The binder covers a patch of small ubiquitin-related modifier (SUMO) where β-strands run beside an α-helix, a surface that mixes hydrophobic side chains with lysines and a few acidic groups. All structures and binding effects described here are computed predictions, not laboratory measurements.

The target sequence is: MADEKPKEGVKTANNDLIHLKVAGQDGSVVQFKIKRHTPLSKLMKAYCEPQGLSMRQIRFRFDGQPINDTDTPAQVEMEDGDTIDVFQQQTGGVY

The starting antibody Fv is: VH: QVQLVQSGAEVKKPGSSVKVSCKASGYRFKFYELEWVRQAPGQGLEWMGIIIQFQDFTDYNQRFKGRVTITADESTSTAYMELSSLRSEDTAVYYCARRNHTTGTLEDLWGQGTLVTVSS VL: DIVMTQTPLSLSVTPGQPASISCRSSQSVLVSPYMNGLHWYLQKPGQSPQLLIYEASNRASGVPDRFSGSGSGTDFTLKISRVEAEDVGVYYCMQDLTLPLTFGQGTKLEIK

Structure prediction before any mutation:
């Protein structure tokens, strides 16, 4: 992402900020405000860590497609109000 | 308990700066947004700005024209709001607040408020 | 900036009687059918604001069922079916979807 940001404490309006929902299989939803160019790995950490969830045990999908660590909302064409789906990673329980 | 505890009241002269602290406890500070809201005596609530730490984002109400700086210290779980070039109109109670949207609830948390009085 | 307009700005209500407060936004505060940014706060005398209704119609934890919210898009209403003495304070609507976040002017509720 861009390294040439204004000094902290002096901000321009950020019209790239969108709202995303992160929906768990249990029907839970957490909402995030995120810049369109922020790596989604940051959102995934902000979802997992407060809940004590392991990112190794959780998969994130948008429109049925896996989200990669370096993907941004802009790159995967997320729009304001879109939903990211969370799935439990199958471990040790395979057939 | 989950709480926000703010620094004590301050009396300041016009032209100086004030830095109000907001210490968070009981939750994972860096993963939540934090906002500052002020209220002049007998007046309504006025939003000042927001910090969203996990993505290095800050934004401010343009009414303050660069006089406000919001920062956070993750190691002490403390946010700060600094208002420079103080005027008598800046006399107000300053609040920090956290909102967190989840299914079936909005987790809403406010500090106790910090009175800043600007007088000569 | 989304302007939030409350009416009335002041109410004086006999205990046990209903009260109604209107909030109108200059733009829609819905991002989607499932994302409503309209909230109601009560600030009791000498206290920090406290959440009363979130997402237009949901009562916050501990809020009595005599409080209800309704509306969509740009027109919202807070109702108190039977006003009690503890309901005294200033009521604010607020939107939290578009920066800068904005509050209504406040509606002061008093008991007569």
């Amino acid at each position: 992402m861009a390294d040439e940001k204004p000094k902290e404490g002096v901000k321009t309006a950020n019209n790239d900020l969108i709202h995303l929902k992160v929906a768990g299989q249990d029907g839970s939803v957490v909402q995030f405000k995120i810049k369109r160019h922020t790596p989604l790995s940051k959102l995934m950490k902000a979802y997992c860590e407060p809940q004590g969830l392991s990112m190794r045990q959780i998969r994130f999908r948008f429109d049925g497609q896996p989200i990669n660590d370096t993907d941004t909302p802009a790159q995967v064409e997320m729009e304001d109000g879109d939903t990211i789906d969370v799935f439990q990673q199958q471990t040790g329980g395979v057939y | 308990q989950v709480q926000l505890v703010q620094s004590g009241a301050e009396v300041k002269k016009p032209g100086s700066s004030v830095k109000v602290s907001c210490k968070a406890s009981g939750y994972r500070f860096k993963f939540y947004e934090l906002e500052w809201v002020r209220q002049a005596p007998g007046q309504g609530l006025e939003w000042m700005g927001i910090i969203i730490q996990f993505q290095d984002f800050t934004d401010y109400n343009q009414r303050f024209k660069g006089r406000v700086t919001i920062t956070a210290d993750e190691s002490t779980s403390t946010a700060y709001m600094e208002l420079s070039s103080l005027r008598s109109e800046d006399t107000a109670v300053y609040y920090c607040a956290r909102r967190n949207h989840t299914t079936g609830t909005l987790e809403d948390l406010w500090g106790q408020g910090t009175l800043v009085t600007v007088s000569s | 900036d989304i302007v939030m307009t409350q009416t009335p700005l002041s109410l004086s209500v006999t205990p046990g009687q209903p009260a109604s407060i209107s909030c109108r936004s200059s733009q829609s505060v819905l991002v989607s059918p499932y994302m409503n940014g309209l909230h109601w706060y009560l600030q009791k005398p000498g206290q920090s604001p406290q959440l009363l209704i979130y997402e237009a119609s949901n009562r916050a934890s501990g809020v009595p069922d005599r409080f209800s919210g309704s509306g969509s898009g740009t027109d919202f209403t807070l109702k108190i079916s039977r006003v009690e003495a503890e309901d005294v304070g200033v009521y604010y609507c607020m939107q939290d979807l578009t920066l800068p976040l904005t509050f209504g002017q406040g509606t002061k509720l008093e008991i007569k």

Binder residues carry H: for the heavy chain or L: for the light chain, while target residues have no prefix. Numbering is sequential along each chain and follows no antibody scheme. Each mutant is made from, and compared with, the best design so far, called the template.

What happens with H:Phe54→Leu in CDR-H2 and L:Tyr34→Phe in CDR-L1? The mutant scores far below the template. The H:Phe54 ring lies against Phe32, Lys42 and Ala46, where strand meets helix, whereas leucine makes only a backbone hydrogen bond to Lys42. L:Phe34 loses the backbone hydrogen bond to Lys21, and the binder shifts. Leucine may fill the junction poorly, though either mutation could be responsible.

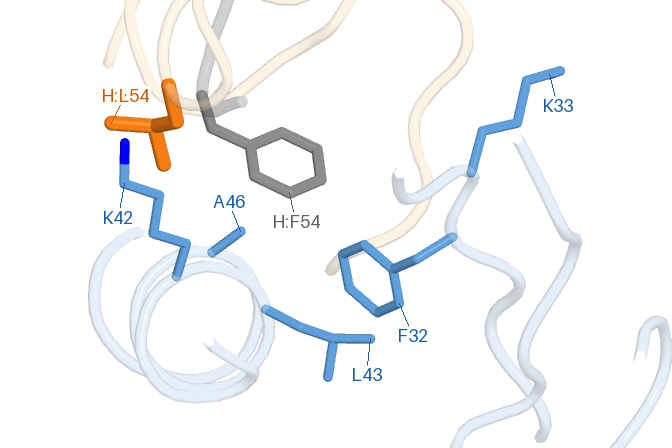
H:Phe54→Leu is shown near Phe32, Lys42 and Ala46, with the old side chain gray, the new one orange and target residues blue. Each close-up shows one of several predicted models, with close polar atoms joined by dashes; the text follows the consensus of the predictions, so the two can differ.

How does H:Glu33→Asp in CDR-H1 fare alongside H:Asp56→Ile in CDR-H2? The pair is expected to hurt badly. The original acids form salt bridges, H:Glu33 with Lys33 and H:Asp56 with Lys42, and the mutant cannot be placed reliably on the target. Aspartate has a shorter reach and isoleucine has no charge, so both bridges may be lost.

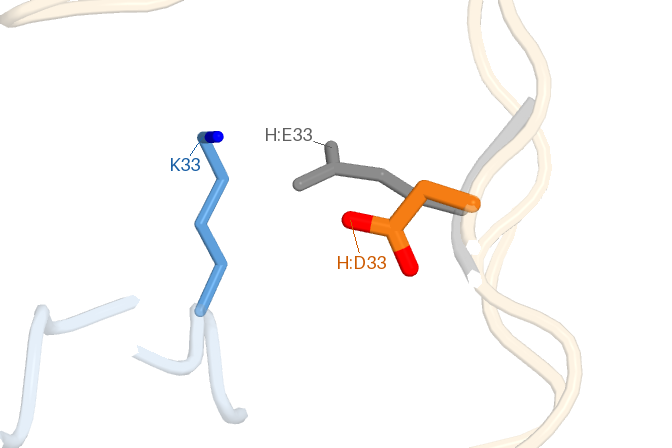
H:Glu33→Asp is shown beside Lys33, with the mutant laid onto the template's pose.

What about H:Phe57→Trp in CDR-H2 with H:Thr103→Glu in CDR-H3? Together they are predicted to destabilize the complex greatly. H:Phe57 rests on Leu17 and Lys35, while H:Thr103 touches Ser28 and hydrogen bonds to the Val29 backbone. No dependable arrangement emerges for the mutant, so crowding by the larger ring is only one possible explanation.

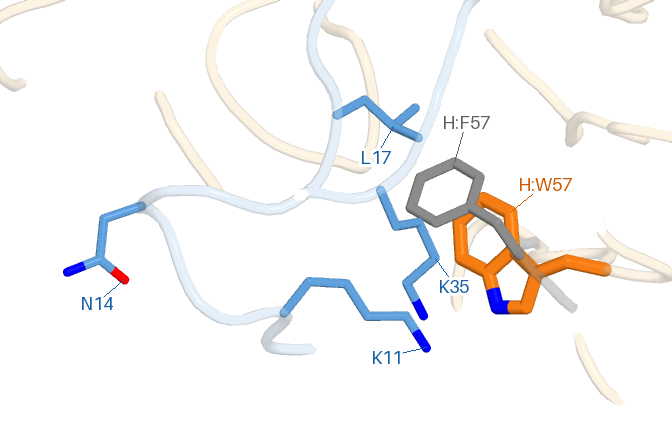
H:Phe57→Trp is shown with Lys11, Asn14, Leu17 and Lys35.

Where do H:Asp59→Tyr in CDR-H2 and L:Met35→Thr in CDR-L1 leave the design? It scores far below the template. H:Asp59 only grazes Lys11 and Asn14, but L:Met35 stretches across His19, Lys21, Gln31 and Gly81. The mutant's position is uncertain, and a short, branched threonine plausibly cannot span that patch.

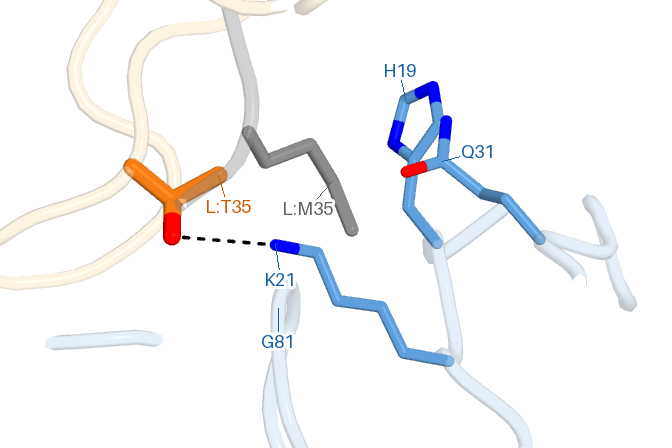
L:Met35→Thr is shown with His19, Lys21, Gln31 and Gly81.

What follows from H:Glu33→Trp and L:Met35→Asp? These mutations are expected to hurt severely. One removes the acid paired with Lys33, and the other puts a short, charged group where methionine covers the sheet. Burying a carboxylate is generally costly, but the mutant's structure is too uncertain to show whether that happens here.

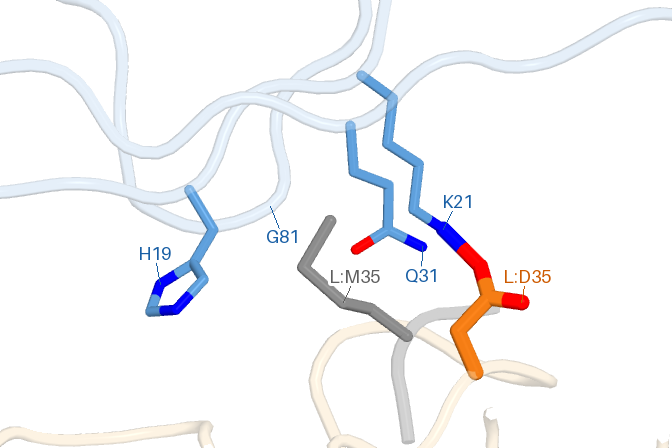
L:Met35→Asp is shown among His19, Lys21, Gln31 and Gly81.

How does the complex respond to H:Asp56→Gly with L:Leu97→Phe in CDR-L3? The prediction is a strong destabilization. Glycine cannot keep the salt bridge to Lys42, and phenylalanine adds bulk where leucine lies against His19 and bonds to it through the backbone. The new contacts cannot be read with confidence. Both mutants lacking H:Asp56 fare poorly, which suggests, without isolating it, that its charge matters.

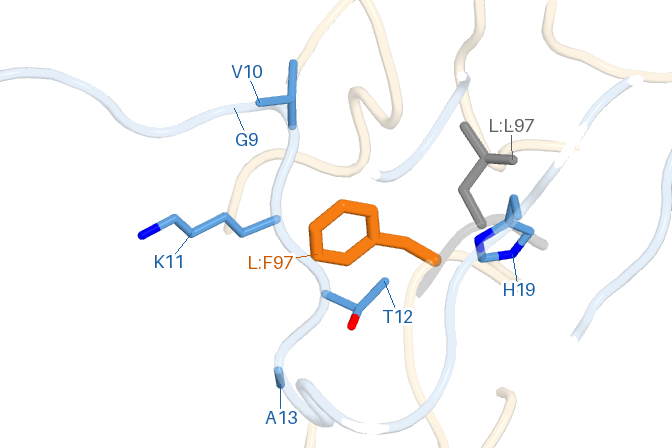
L:Leu97→Phe is shown with His19 and the stretch from Gly9 to Ala13.

What if H:Phe54→Leu is paired with L:Ser32→Thr in CDR-L1? This mutant also scores far below the template, and it finds no convincing placement. L:Ser32 merely brushes Lys21, so suspicion falls more heavily on the loss of the ring against Phe32, Lys42 and Ala46.

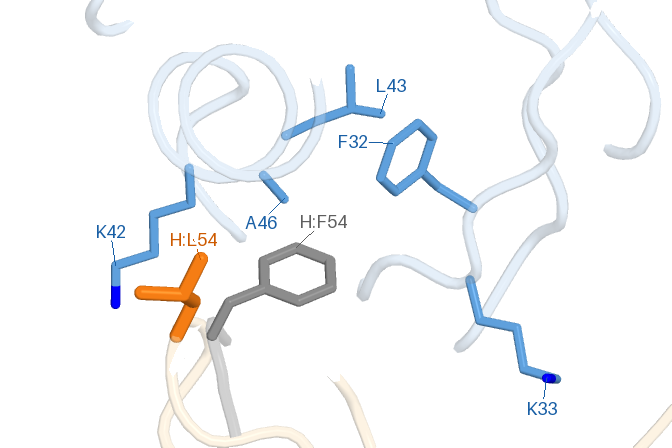
H:Phe54→Leu is shown with Phe32, Lys33, Lys42, Leu43 and Ala46.

What do L:Val31→Ile in CDR-L1 and L:Leu97→Lys do together? They are predicted to stabilize the complex, and this mutant becomes the template. Valine contacts Asp80, while isoleucine, larger by one carbon, also reaches His19. L:Lys97 largely lets go of His19. Elsewhere, H:His101 and L:Glu55 gain hydrogen bonds to Gln31, and L:Ser32 settles against Gly81. The benefit may come from this wider adjustment, and neither mutation can claim it alone.

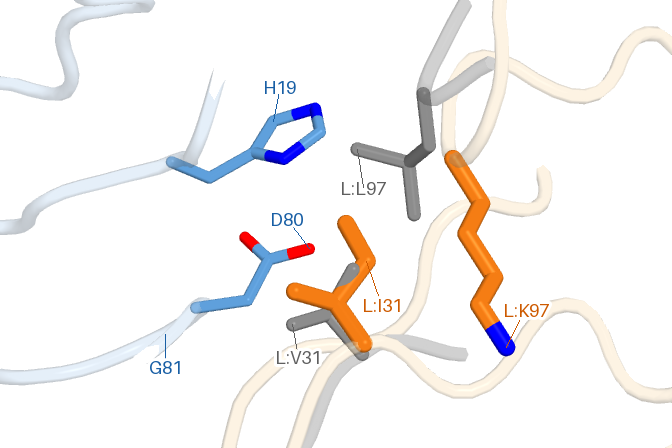
L:Val31→Ile and L:Leu97→Lys are shown with His19, Asp80 and Gly81.

What is the effect of H:His101→Asp in CDR-H3 with L:Glu55→His in CDR-L2? The combination is expected to hurt greatly. Both original residues hydrogen bond to Gln31, and H:His101 also lies against it and pairs with its backbone. The mutant has no trustworthy binding geometry, perhaps because these partners of Gln31 change at once.

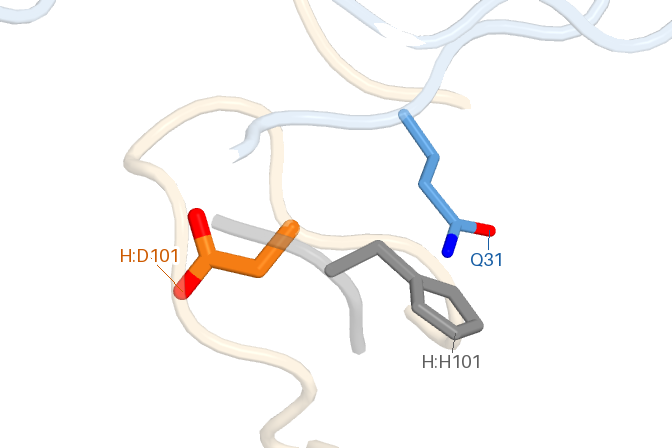
H:His101→Asp is shown beside Gln31, with the mutant laid onto the template's pose.

How about H:Phe31→Tyr in CDR-H1 with H:Thr103→Gly? The mutant scores about level with the template, which stays in place. Tyrosine keeps phenylalanine's contacts with Lys45, Ala46, Glu49 and Pro50 on the helix. In this template H:Thr103 only skims Ser28, Val29 and Val30, and glycine still skims Ser28, so there is apparently little to lose.

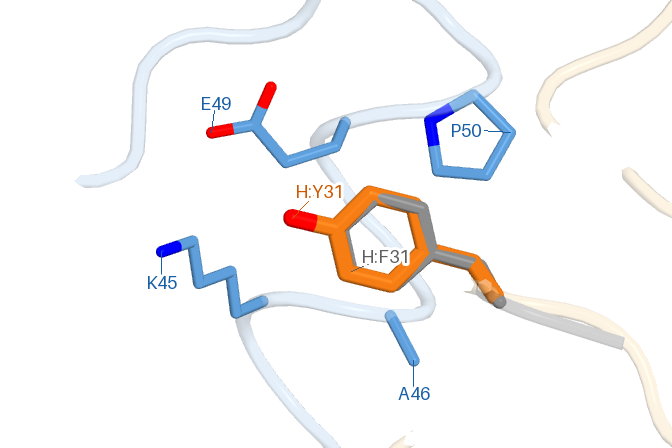
H:Phe31→Tyr is shown with Lys45, Ala46, Glu49 and Pro50.

What comes of H:Phe31→Val with H:Phe54→Gln? The pair is predicted to destabilize the complex severely. The two rings cover neighbouring parts of the helix and both touch Ala46. Without them the binder has no well-defined position, probably because a small valine and a polar glutamine cannot supply the same broad hydrophobic surface.

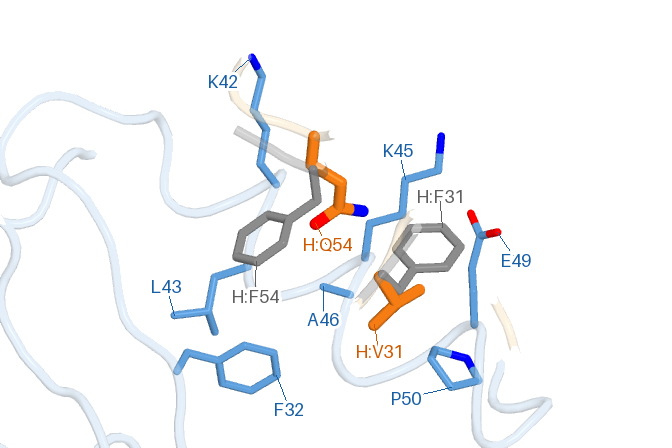
H:Phe31→Val and H:Phe54→Gln are laid onto the template's pose near Phe32, Lys42, Ala46 and Pro50.

How does a mutant with H:Phe57→Tyr and L:Ile31→Val compare? It scores below the template. Tyrosine still rests on Leu17 and Lys35, and valine here keeps both His19 and Asp80, so the local contacts do not explain the result. Farther away, L:Lys97 gains a salt bridge to Asp80, but H:Tyr32 leaves Pro50, L:Met35 leaves Gly81, and L:Tyr34 loses its backbone hydrogen bond to Lys21.

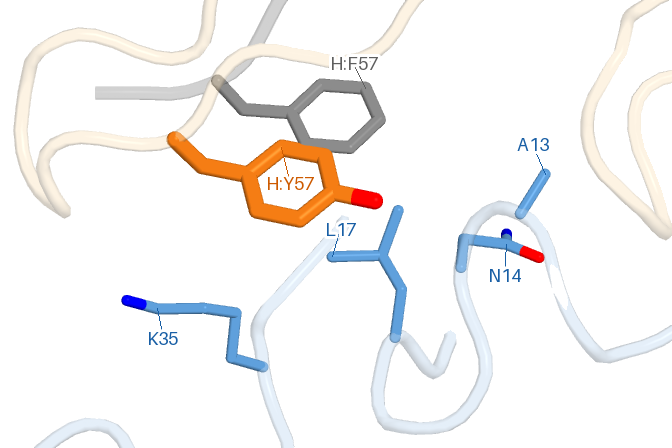
H:Phe57→Tyr is shown with Ala13, Asn14, Leu17 and Lys35.

What happens when H:Phe31→Gly joins L:Asp96→Pro in CDR-L3? The mutations are expected to hurt a great deal. Glycine removes the ring from the helix, and proline replaces a residue that has a salt bridge to Lys33 and a backbone hydrogen bond to His19. Both substitutions can also reshape a loop, but the mutant's placement is too doubtful to separate these causes.

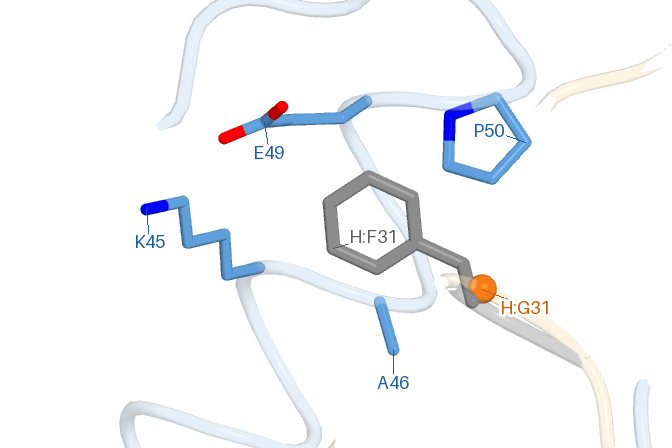
H:Phe31→Gly is laid onto the template's pose beside Lys45, Ala46, Glu49 and Pro50.

Where does H:Arg28→Leu in CDR-H1 lead when combined with H:Thr103→Asp? Predicted stability is essentially unchanged, and the template is kept. Leucine retains the contact with Pro50 but gives up arginine's salt bridge and hydrogen bond to Glu49. H:Asp103 stays at the fringe near Ser28 and Val29, and H:His101 loses a hydrogen bond to Gln31. The Glu49 bridge thus seems dispensable, as salt bridges exposed to water often are.

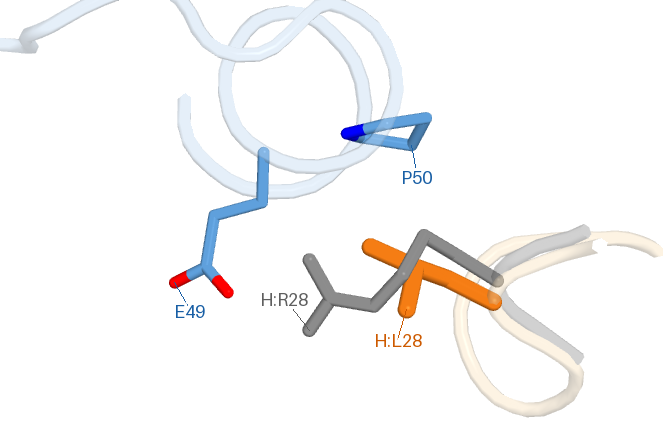
H:Arg28→Leu is shown with Glu49 and Pro50.

What results from H:Gln55→Asp in CDR-H2 and L:Met35→Trp? The mutant scores above the template and takes its place. Glutamine touches Ile34 and hydrogen bonds to Thr38 and the backbones of Lys33 and Lys35. Aspartate gives up the Lys33 bond, but nestles against Lys35 and Thr38 and adds a salt bridge and a backbone hydrogen bond to Lys35. Tryptophan keeps methionine's contacts and extends them to Leu20. Better charge pairing, broader coverage of the sheet or both may outweigh losses elsewhere, where H:Tyr32 leaves Pro50 and L:Tyr34 no longer bonds to Lys21.

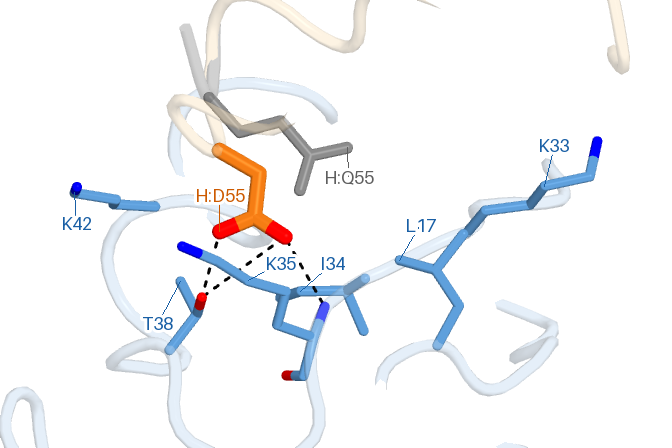
H:Gln55→Asp is shown with Lys33, Ile34, Lys35 and Thr38.

How do H:Phe31→Tyr and H:His101→Phe fare together? They are expected neither to help nor to hurt appreciably, so the template stands. Tyrosine trades contact with Lys45 for a hydrogen bond to Glu49. H:Phe101 loses histidine's hydrogen bonds to Gln31 and only brushes it and Val29. Either those bonds contribute little or the tyrosine makes up for them.

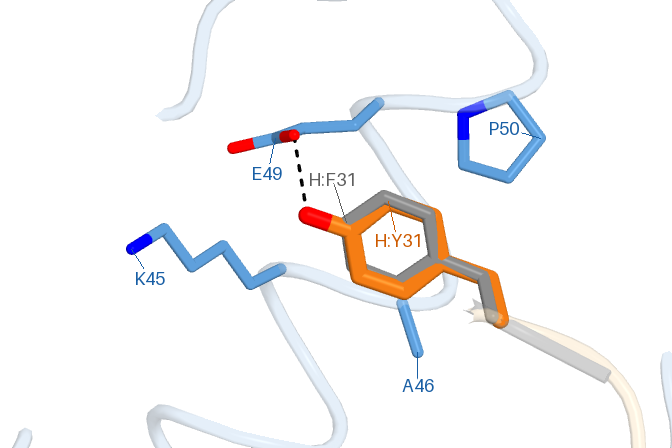
H:Phe31→Tyr is shown beside Lys45, Ala46, Glu49 and Pro50.

What if H:Phe31→Tyr comes with L:Ile31→Leu? The mutant scores about the same as the template and is not carried forward. Tyrosine again exchanges the Lys45 contact for a hydrogen bond to Glu49, while leucine keeps His19 but loses Asp80. These conservative changes may each be minor, or they may offset one another.

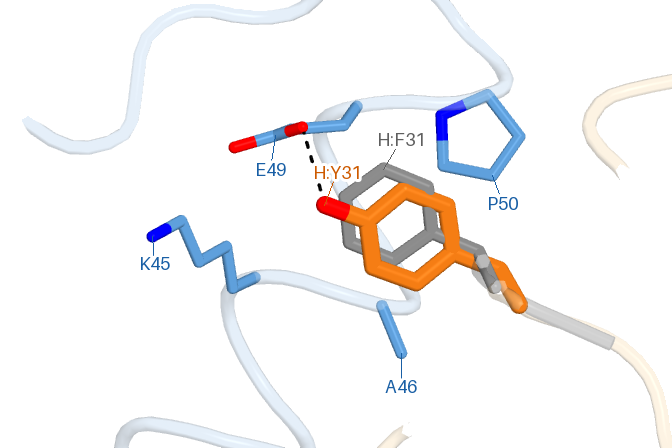
H:Phe31→Tyr is shown near Lys45, Ala46, Glu49 and Pro50.

The best design overall carries H:Gln55→Asp, L:Val31→Ile, L:Met35→Trp and L:Leu97→Lys, and it scores far above the starting antibody. Its sequence is: VH: QVQLVQSGAEVKKPGSSVKVSCKASGYRFKFYELEWVRQAPGQGLEWMGIIIQFDDFTDYNQRFKGRVTITADESTSTAYMELSSLRSEDTAVYYCARRNHTTGTLEDLWGQGTLVTVSS VL: DIVMTQTPLSLSVTPGQPASISCRSSQSVLISPYWNGLHWYLQKPGQSPQLLIYEASNRASGVPDRFSGSGSGTDFTLKISRVEAEDVGVYYCMQDKTLPLTFGQGTKLEIK

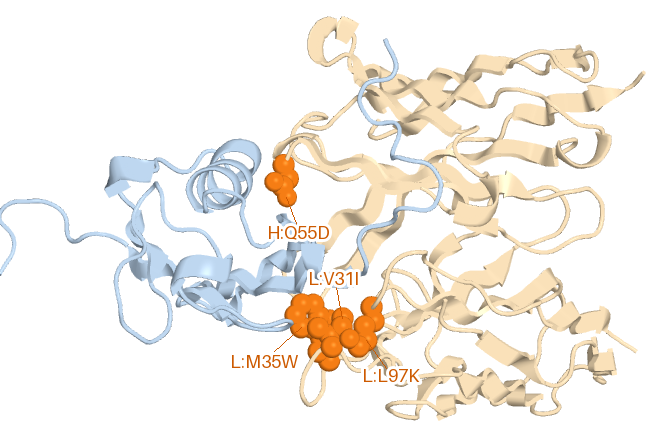
The whole final complex is shown with the target pale blue, the binder pale orange and side chains that differ from the start as orange spheres.

Because the mutations come in pairs, lessons about single positions are inferences. The predictions favor aromatic coverage of the target: phenylalanine or tyrosine at H:31 on the helix, H:Phe54 between helix and strand, and H:Phe57 over Leu17 and Lys35. On the sheet around His19 they favor a large hydrophobic side chain at L:35, tryptophan in the best design, with isoleucine or leucine at L:31.

Around this core, the predictions favor acids facing the target's lysines. In the best design H:Glu33 pairs with Lys33, H:Asp55 with Lys35, H:Asp56 with Lys42 and H:Asp59 with Lys11. L:Lys97 supplies the opposite charge for Asp80, while H:His101 and L:Glu55 hydrogen bond to Gln31.

There appears to be some freedom, with leucine tolerated at H:28, phenylalanine at H:101, and glycine or aspartate at H:103, although H:Glu103 paired with H:Trp57 scores poorly. The predictions argue against removing the rings at H:31 and H:54, putting a small polar residue at L:35, replacing H:His101 and L:Glu55 together, or disturbing the acids at H:33, H:56 and L:96.